The binder covered a mostly helical face of a plasmid stabilization system protein from unclassified Planctomycetota. Leucine side chains made much of this surface greasy, with polar and charged groups among them and a short strand along one edge. The binder was a nanobody (VHH). All structures and outcomes here were computed, and every statement about binding rests on a prediction for the modelled interface, with nothing measured.

Target sequence: MSELRLTDRALADLDEIARRSVREWSSRVAGEYLDDLNAALGRLEENPGLLRGHSDYSGRLQFYGVREHVLVCDVFDGRIFILTVWHGAMDIVGRLEKLEPQLVQEAELMARKLEKPL

Starting nanobody: EVQLVESGGGLVQPGGSLRLSCAASGFTFSFFNMAWFRQAPGKEREFVAESTRGGSTNYGASVVGRFTMSRDDSKNTVYLQMNSLRAEDTAVYYCAARVALGTRTYYDYWGQGTLVTVSS

Co-folded model of the target and the binder:
Amino acid sequence: MSELRLTDRALADLDEIARRSVREWSSRVAGEYLDDLNAALGRLEENPGLLRGHSDYSGRLQFYGVREHVLVCDVFDGRIFILTVWHGAMDIVGRLEKLEPQLVQEAELMARKLEKPL
Amino acid sequence: EVQLVESGGGLVQPGGSLRLSCAASGFTFSFFNMAWFRQAPGKEREFVAESTRGGSTNYGASVVGRFTMSRDDSKNTVYLQMNSLRAEDTAVYYCAARVALGTRTYYDYWGQGTLVTVSS
């Protein structure tokens, strides 16, 4: 079982999705989305092999779809880092060309903090 | 900006009671498990209580039966009612939050703490 960590960016993305879901639908529907996301993260913790590549992308980041969103992940140091959460209609390859170095840096900074006691 | 702000700490005699509050902002409160932890001088941080998104409440063995945690999602606030206080309950009490996702046990957000001193 791999340890799963969410970066500050991923937490903010999830919070925005949650607020939008409550605003546009209802607290019940937003809760159902959270339940589906929770189940997906549980499956990833047990089996990181469920993470997928993307056909037009040759880098090291991996992906997993939940509802209308895609979890953008990096796996290292025995951990799954959720770097950001994007809408599935986004141009993932174009966005990664611009953002991948920063996303990876954010995960690496988080990993260094986990080596130090709180 | 995420904030967790504890209040209600203070000096109390053994056998007394205190009620702690934690006001939360900057995140979708109802999607988080909320918890209380405490840390006495020279000791490791100890779990006190957790109120899950699903409405369950869990307590550490050292406080069960004496402490009651509650949450009010409409006010983005959690409470810890501490009764029958003992000297060993003296600690800084921290509010913590974790998004209710996966099997993760670590907490994403922490408050600055409020000091509870139980002394005669």

Residues are numbered sequentially along each chain, without an antibody numbering scheme. Every change was made in the nanobody and judged against the working design, the best one up to that point.

## Candidate 1

The changes were Phe31→Arg + Leu101→Val + Arg104→Lys. In CDR1, Phe31 had rested on target Ala18, Ala30 and Leu34. In CDR3, Leu101 had covered target Leu34, Leu37, Asn38 and Leu41, while Arg104 lay against Leu4 and Leu6. Predicted affinity fell sharply. No reliable pose emerged, and the loss could not be assigned to any one change.

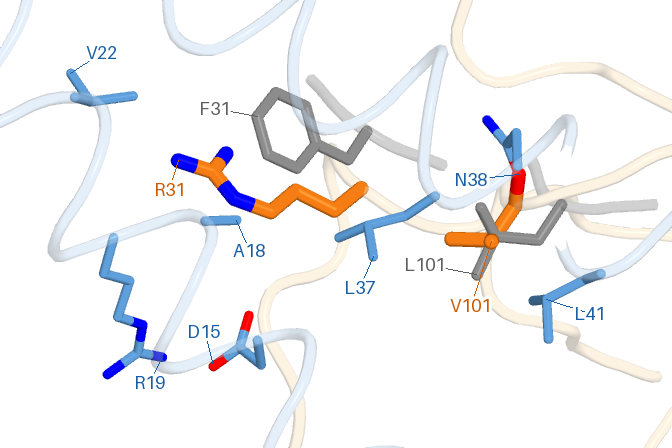
Leu101→Val and Phe31→Arg near target Ala18, Leu37 and Leu41, with old side chains gray, new ones orange and target residues blue. The close-ups each come from a single predicted structure, whose polar contacts are dashed; the discussion ignores those that don't recur across predictions.

## Candidate 2

Phe31→Trp alone enlarged the ring that sat on target Ala18, Ala30 and Leu34. This was predicted to be very helpful. Tryptophan kept those contacts and also reached Tyr33 and Leu37, probably because its broader ring covered more of the hydrophobic patch in this pose. Trp31 entered the working design.

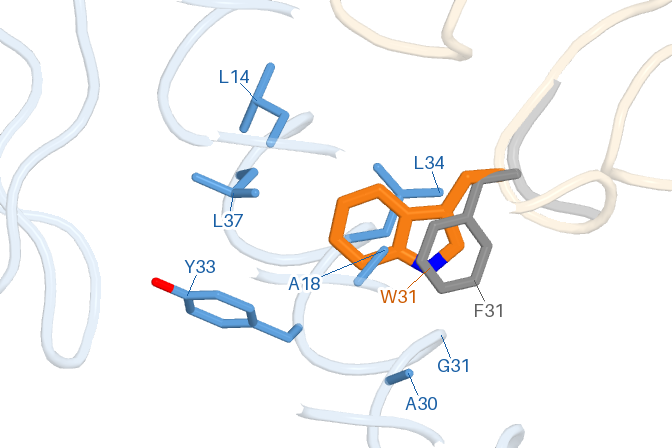
Phe31→Trp among target Ala18, Ala30, Tyr33, Leu34 and Leu37.

## Candidate 3

Leu101→Asn put an amide where leucine had met target Leu34, Leu37, Asn38 and Leu41. The candidate was predicted to bind far worse. The nanobody shifted, and Asn101 only grazed Asn38, Gly42 and Glu45. Binder Val99 left target Leu11, and the backbone hydrogen bonds from Gly102 to target Asn38 and Thr103 to target Glu45 disappeared. With the rest of the loop unchanged, nothing seemed to replace the leucine's packing.

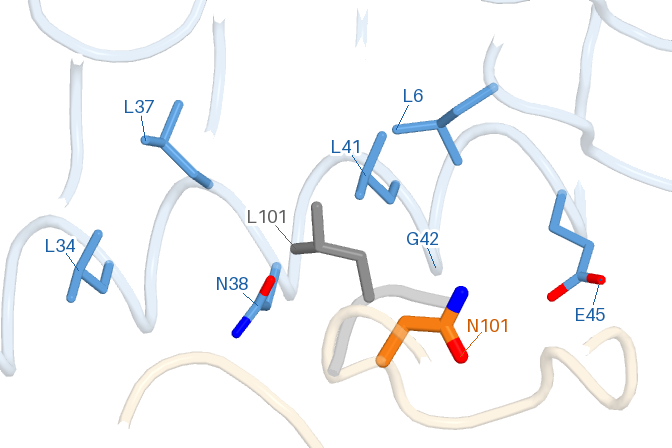
Leu101→Asn near target Leu34, Leu37, Asn38 and Leu41.

## Candidate 4

Thr28→Asn + Trp31→Phe + Tyr106→Phe altered both CDR1 and CDR3. Thr28 had hydrogen-bonded to target Asp15 and touched Ala18, and Trp31 had covered the patch around Leu34. Tyr106 had lain on target Arg5 and Met110 and hydrogen-bonded to the Leu6 backbone. Together the changes were predicted to be very harmful. The complex could not be modelled with confidence, leaving their separate effects unknown.

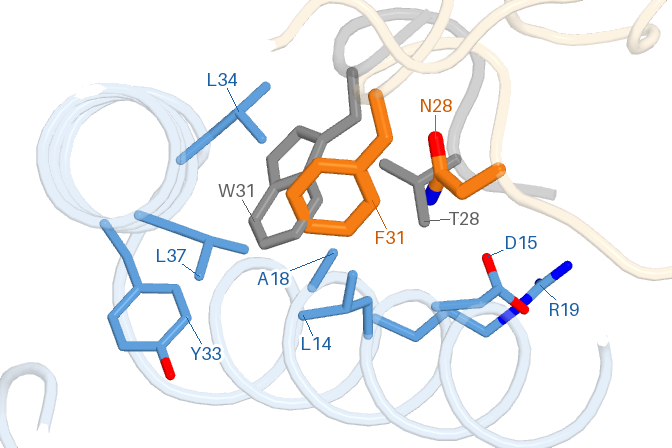
Trp31→Phe and Thr28→Asn near target Asp15, Ala18 and Leu34.

## Candidate 5

Next came Phe27→Tyr + Gly102→Leu + Tyr106→His. Phe27 had only brushed target Asp15, the Gly102 backbone had hydrogen-bonded to Asn38, and Tyr106 had held the strand at Arg5 and Leu6. A steep fall in predicted affinity followed. There was no dependable pose from which to read a cause.

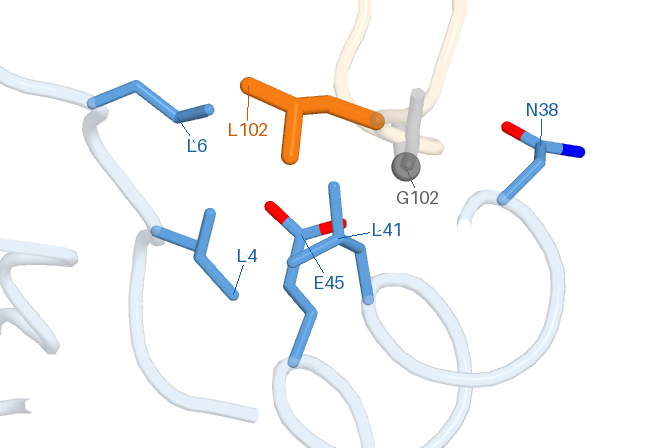
Gly102→Leu near target Asn38, Leu41 and Glu45.

## Candidate 6

Tyr106→Leu removed the aromatic side chain that contacted target Arg5, Met110 and the Leu6 backbone. The result was predicted to bind much worse. Leucine kept only the Arg5 contact, and binder Trp31 slipped off target Ala30. Lacking both ring and hydroxyl, leucine was presumably a poorer partner for the strand edge.

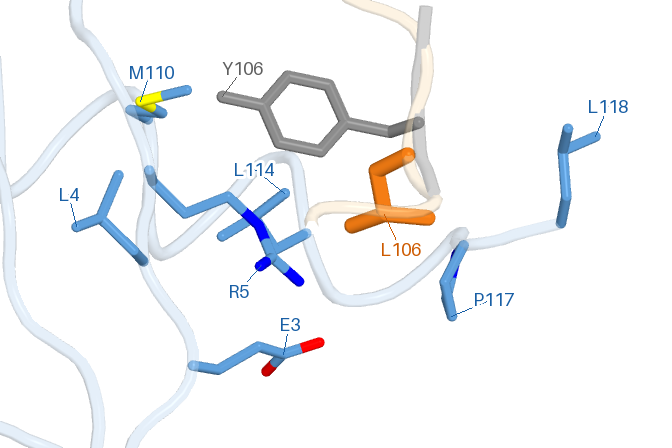
Tyr106→Leu near target Arg5, Met110 and Leu114.

## Candidate 7

Leu101→Phe placed a larger hydrophobic group at the position touching target Leu34, Leu37, Asn38 and Leu41. Predicted affinity dropped a long way. The ring gave up Leu34 and Leu37 for Leu4, Leu6 and Gly42. Binder Ala100 took over the backbone bond to target Asn38 from Gly102, and Val99 lost target Leu11. The ring apparently could not sit where leucine had without disturbing the loop.

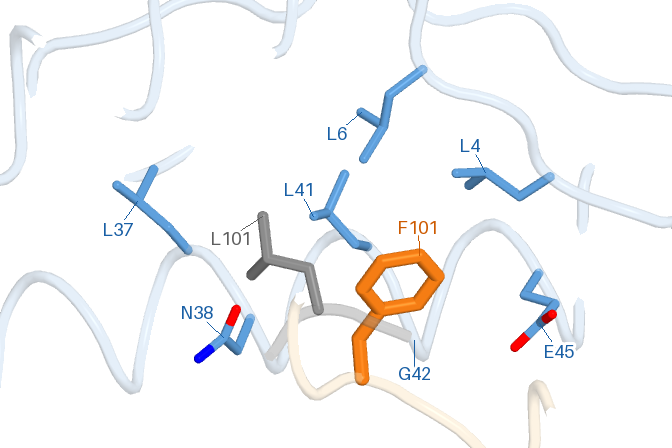
Leu101→Phe among target Leu4, Leu6, Asn38 and Leu41.

## Candidate 8

Gly102→Val added a branched side chain to a CDR3 residue whose backbone bonded to target Asn38. The change was predicted to be severely harmful, and no trustworthy pose was found. Glycine may have allowed a tight turn or close approach that valine could not.

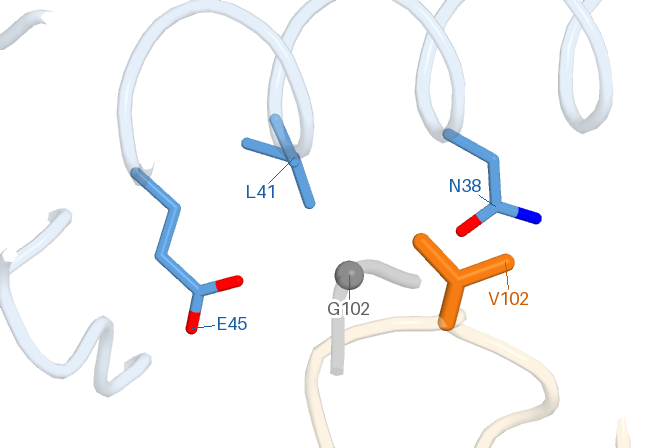
Gly102→Val near target Asn38, Leu41 and Glu45.

## Candidate 9

Thr28→Glu replaced a residue that touched target Ala18 and bonded to Asp15 through both backbone and side chain. Predicted affinity rose. Glutamate lost the side-chain bond but kept the backbone bond and the Ala18 contact, and it extended to Val22. That longer reach may have outweighed the lost bond. Nearby target Arg19 could also favor a negative charge, though no salt bridge was modelled. Glu28 joined Trp31 in the working design.

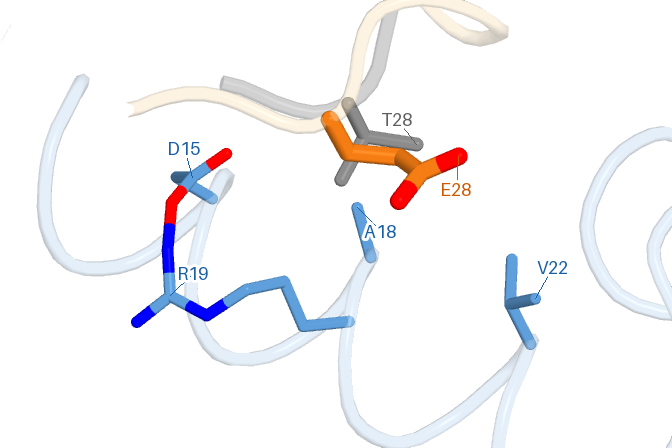
Thr28→Glu beside target Asp15, Ala18, Arg19 and Val22.

## Candidate 10

Leu101→Asn was tried with Glu28 present, where the leucine touched target Leu14 as well as Leu34, Leu37, Asn38 and Leu41. This candidate was predicted to bind far worse. Asn101 made only a glancing contact with Asn38, and binder Gly102 and Thr103 lost hydrogen bonds to the target. Small packing gains by binder Trp31 and Ala100 evidently did not compensate.

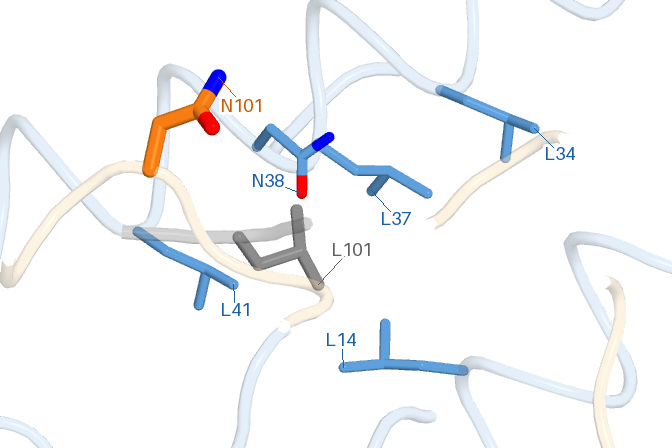
Leu101→Asn near target Leu14, Leu34, Leu37, Asn38 and Leu41.

## Candidate 11

Arg104→Gly deleted the side chain lying across target Leu4 and Leu6. Predicted affinity fell heavily, and the model gave no credible pose. Arginine's long aliphatic stem had probably helped hold this arrangement of CDR3 against the strand.

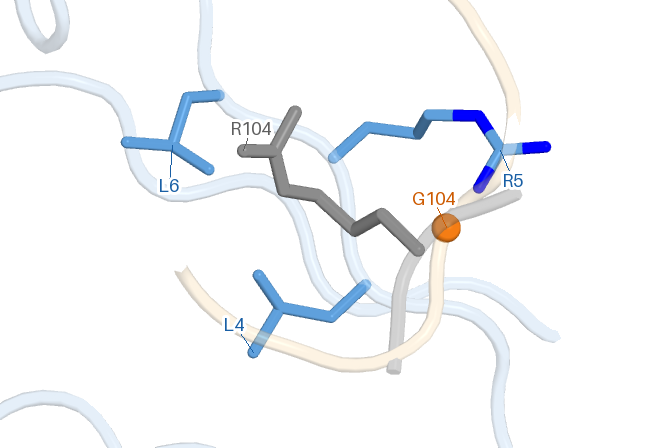
Arg104→Gly beside target Leu4, Arg5 and Leu6.

## Candidate 12

Trp31→Phe restored the smaller ring where tryptophan had covered target Ala18, Ala30, Tyr33, Leu34 and Leu37. Taken alone, it was predicted to be very harmful. Phenylalanine no longer reached Tyr33 or Leu37, and binder Leu101 lost target Leu14. The smaller ring likely left the patch underfilled in this pose.

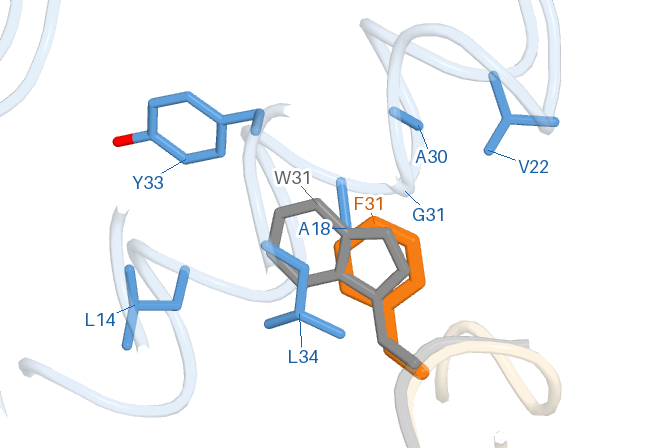
Trp31→Phe among target Ala18, Ala30, Tyr33 and Leu34.

## Candidate 13

Tyr106→Leu was made in the Glu28 background, where tyrosine rested on target Arg5 and bonded to the Leu6 backbone. The nanobody was predicted to bind much worse. Leu106 left the strand and touched target Leu114 instead, again suggesting that an aliphatic side chain held this edge poorly.

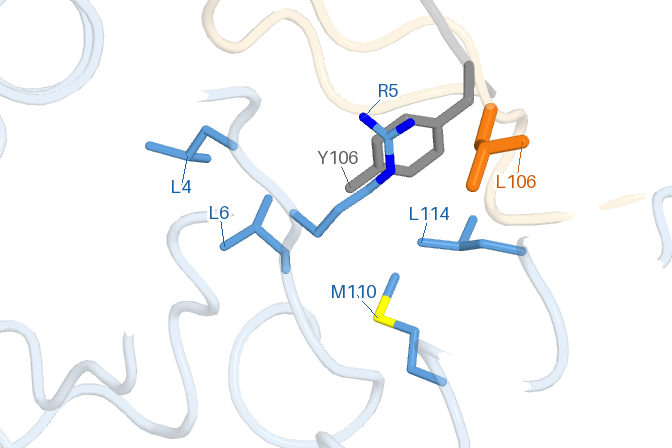
Tyr106→Leu near target Arg5, Leu6 and Leu114.

## Candidate 14

This candidate combined Phe27→Trp + Val99→Thr + Gly102→Asn. Phe27 had skimmed target Asp15, Val99 had touched Leu11, and Gly102 had bonded to Asn38. The predicted loss of affinity was large, and the pose too uncertain to interpret. Replacing Gly102 may have contributed, as candidate 8 suggested, but it was not isolated here.

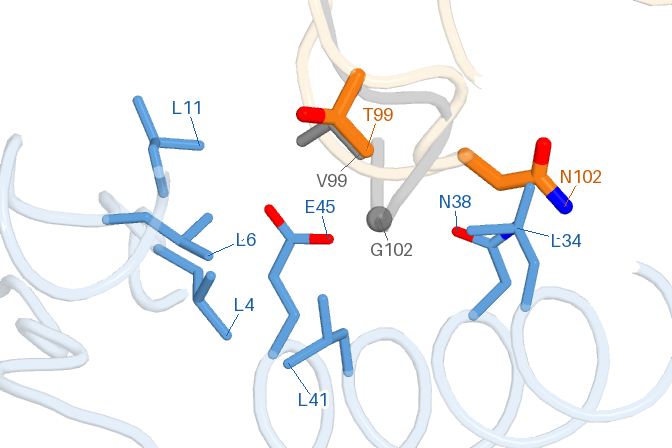
Gly102→Asn and Val99→Thr near target Leu11, Asn38 and Leu41.

## Candidate 15

Arg104→Tyr exchanged the flexible side chain on target Leu4 and Leu6 for a ring. It was predicted to be strongly harmful. Tyr104 kept both contacts and added Arg5, but binder Tyr106 traded its bond to the target Leu6 backbone for one to Glu3. Binder Thr103 also lost its backbone bond to target Glu45. The ring may have gained its packing by displacing its neighbors.

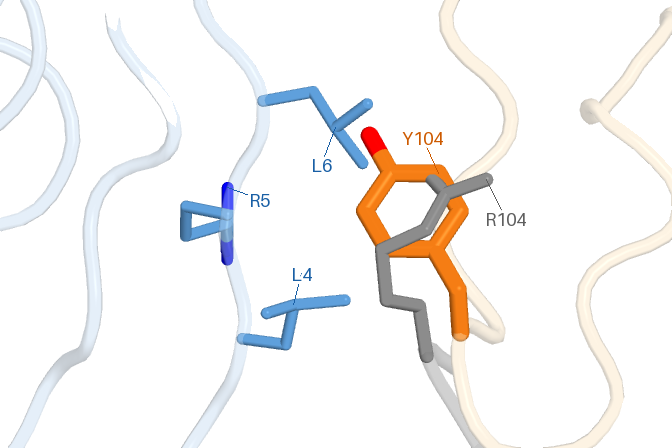
Arg104→Tyr against target Leu4, Arg5 and Leu6.

## Candidate 16

Trp31→Phe + Leu101→Asn + Arg104→Gly were made together. Trp31 and Leu101 had shared the hydrophobic patch around target Leu34 and Leu37, and Arg104 had covered Leu4 and Leu6. The combination was predicted to bind better, although each change alone had been predicted to be very harmful.

The contacts were reorganized. Phe31 now lay on target Leu14, Ala18, Leu34, Leu37 and Asn38, taking much of the surface Leu101 had held, while binder Val99 reached target Leu6 and Leu41. The backbones of Phe31, Val99 and Asn101 all hydrogen-bonded to target Asn38. Gly104 scarcely met the target, and Gly102 and Thr103 lost their hydrogen bonds. The changes probably allowed a different fit only in combination, so none could take the credit alone. All were kept.

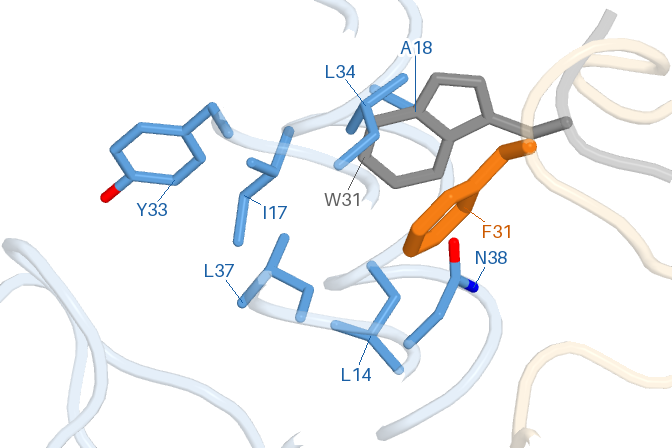
Trp31→Phe among target Leu14, Ala18, Leu34, Leu37 and Asn38.

## The final design

Candidate 16 was the best overall, with a confidently modelled interface and a predicted affinity far above that of the start. It differed from the starting nanobody by Thr28→Glu + Leu101→Asn + Arg104→Gly, since position 31 had returned to phenylalanine.

Final nanobody: EVQLVESGGGLVQPGGSLRLSCAASGFEFSFFNMAWFRQAPGKEREFVAESTRGGSTNYGASVVGRFTMSRDDSKNTVYLQMNSLRAEDTAVYYCAARVANGTGTYYDYWGQGTLVTVSS

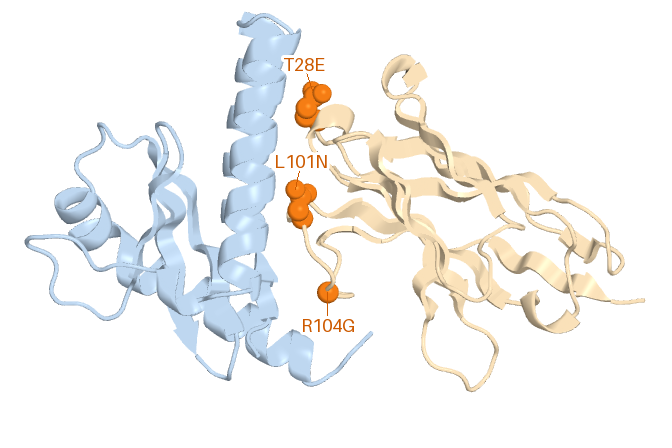
The final complex, with the target pale blue, the nanobody pale orange and the side chains that differ from the start as orange spheres.

## What the target wants

The predictions favored an aromatic residue at binder position 31, on the hydrophobic patch around target Ala18, Leu34 and Leu37. With Leu101 and Arg104 in place, tryptophan was preferred. Phenylalanine served in the rearranged fit with Asn101 and Gly104, where Val99 and Ala100 covered target Leu41. In both arrangements, target Asn38 was hydrogen-bonded to the binder's backbone.

Around this center, the predictions favored glutamate over threonine at binder position 28, reaching target Val22, and tyrosine at 106, against target Arg5. In the final model, binder Arg53 in CDR2 retained its salt bridge to target Asp35, and Phe32, Asp108 and Tyr109 covered target Leu11, though these positions were never varied.

The predictions argued against replacing Gly102 or Tyr106, against the aromatic rings tried at 101 and 104, and against removing Leu101 or Arg104 on its own. Positions 31, 101 and 104 were best treated as a set.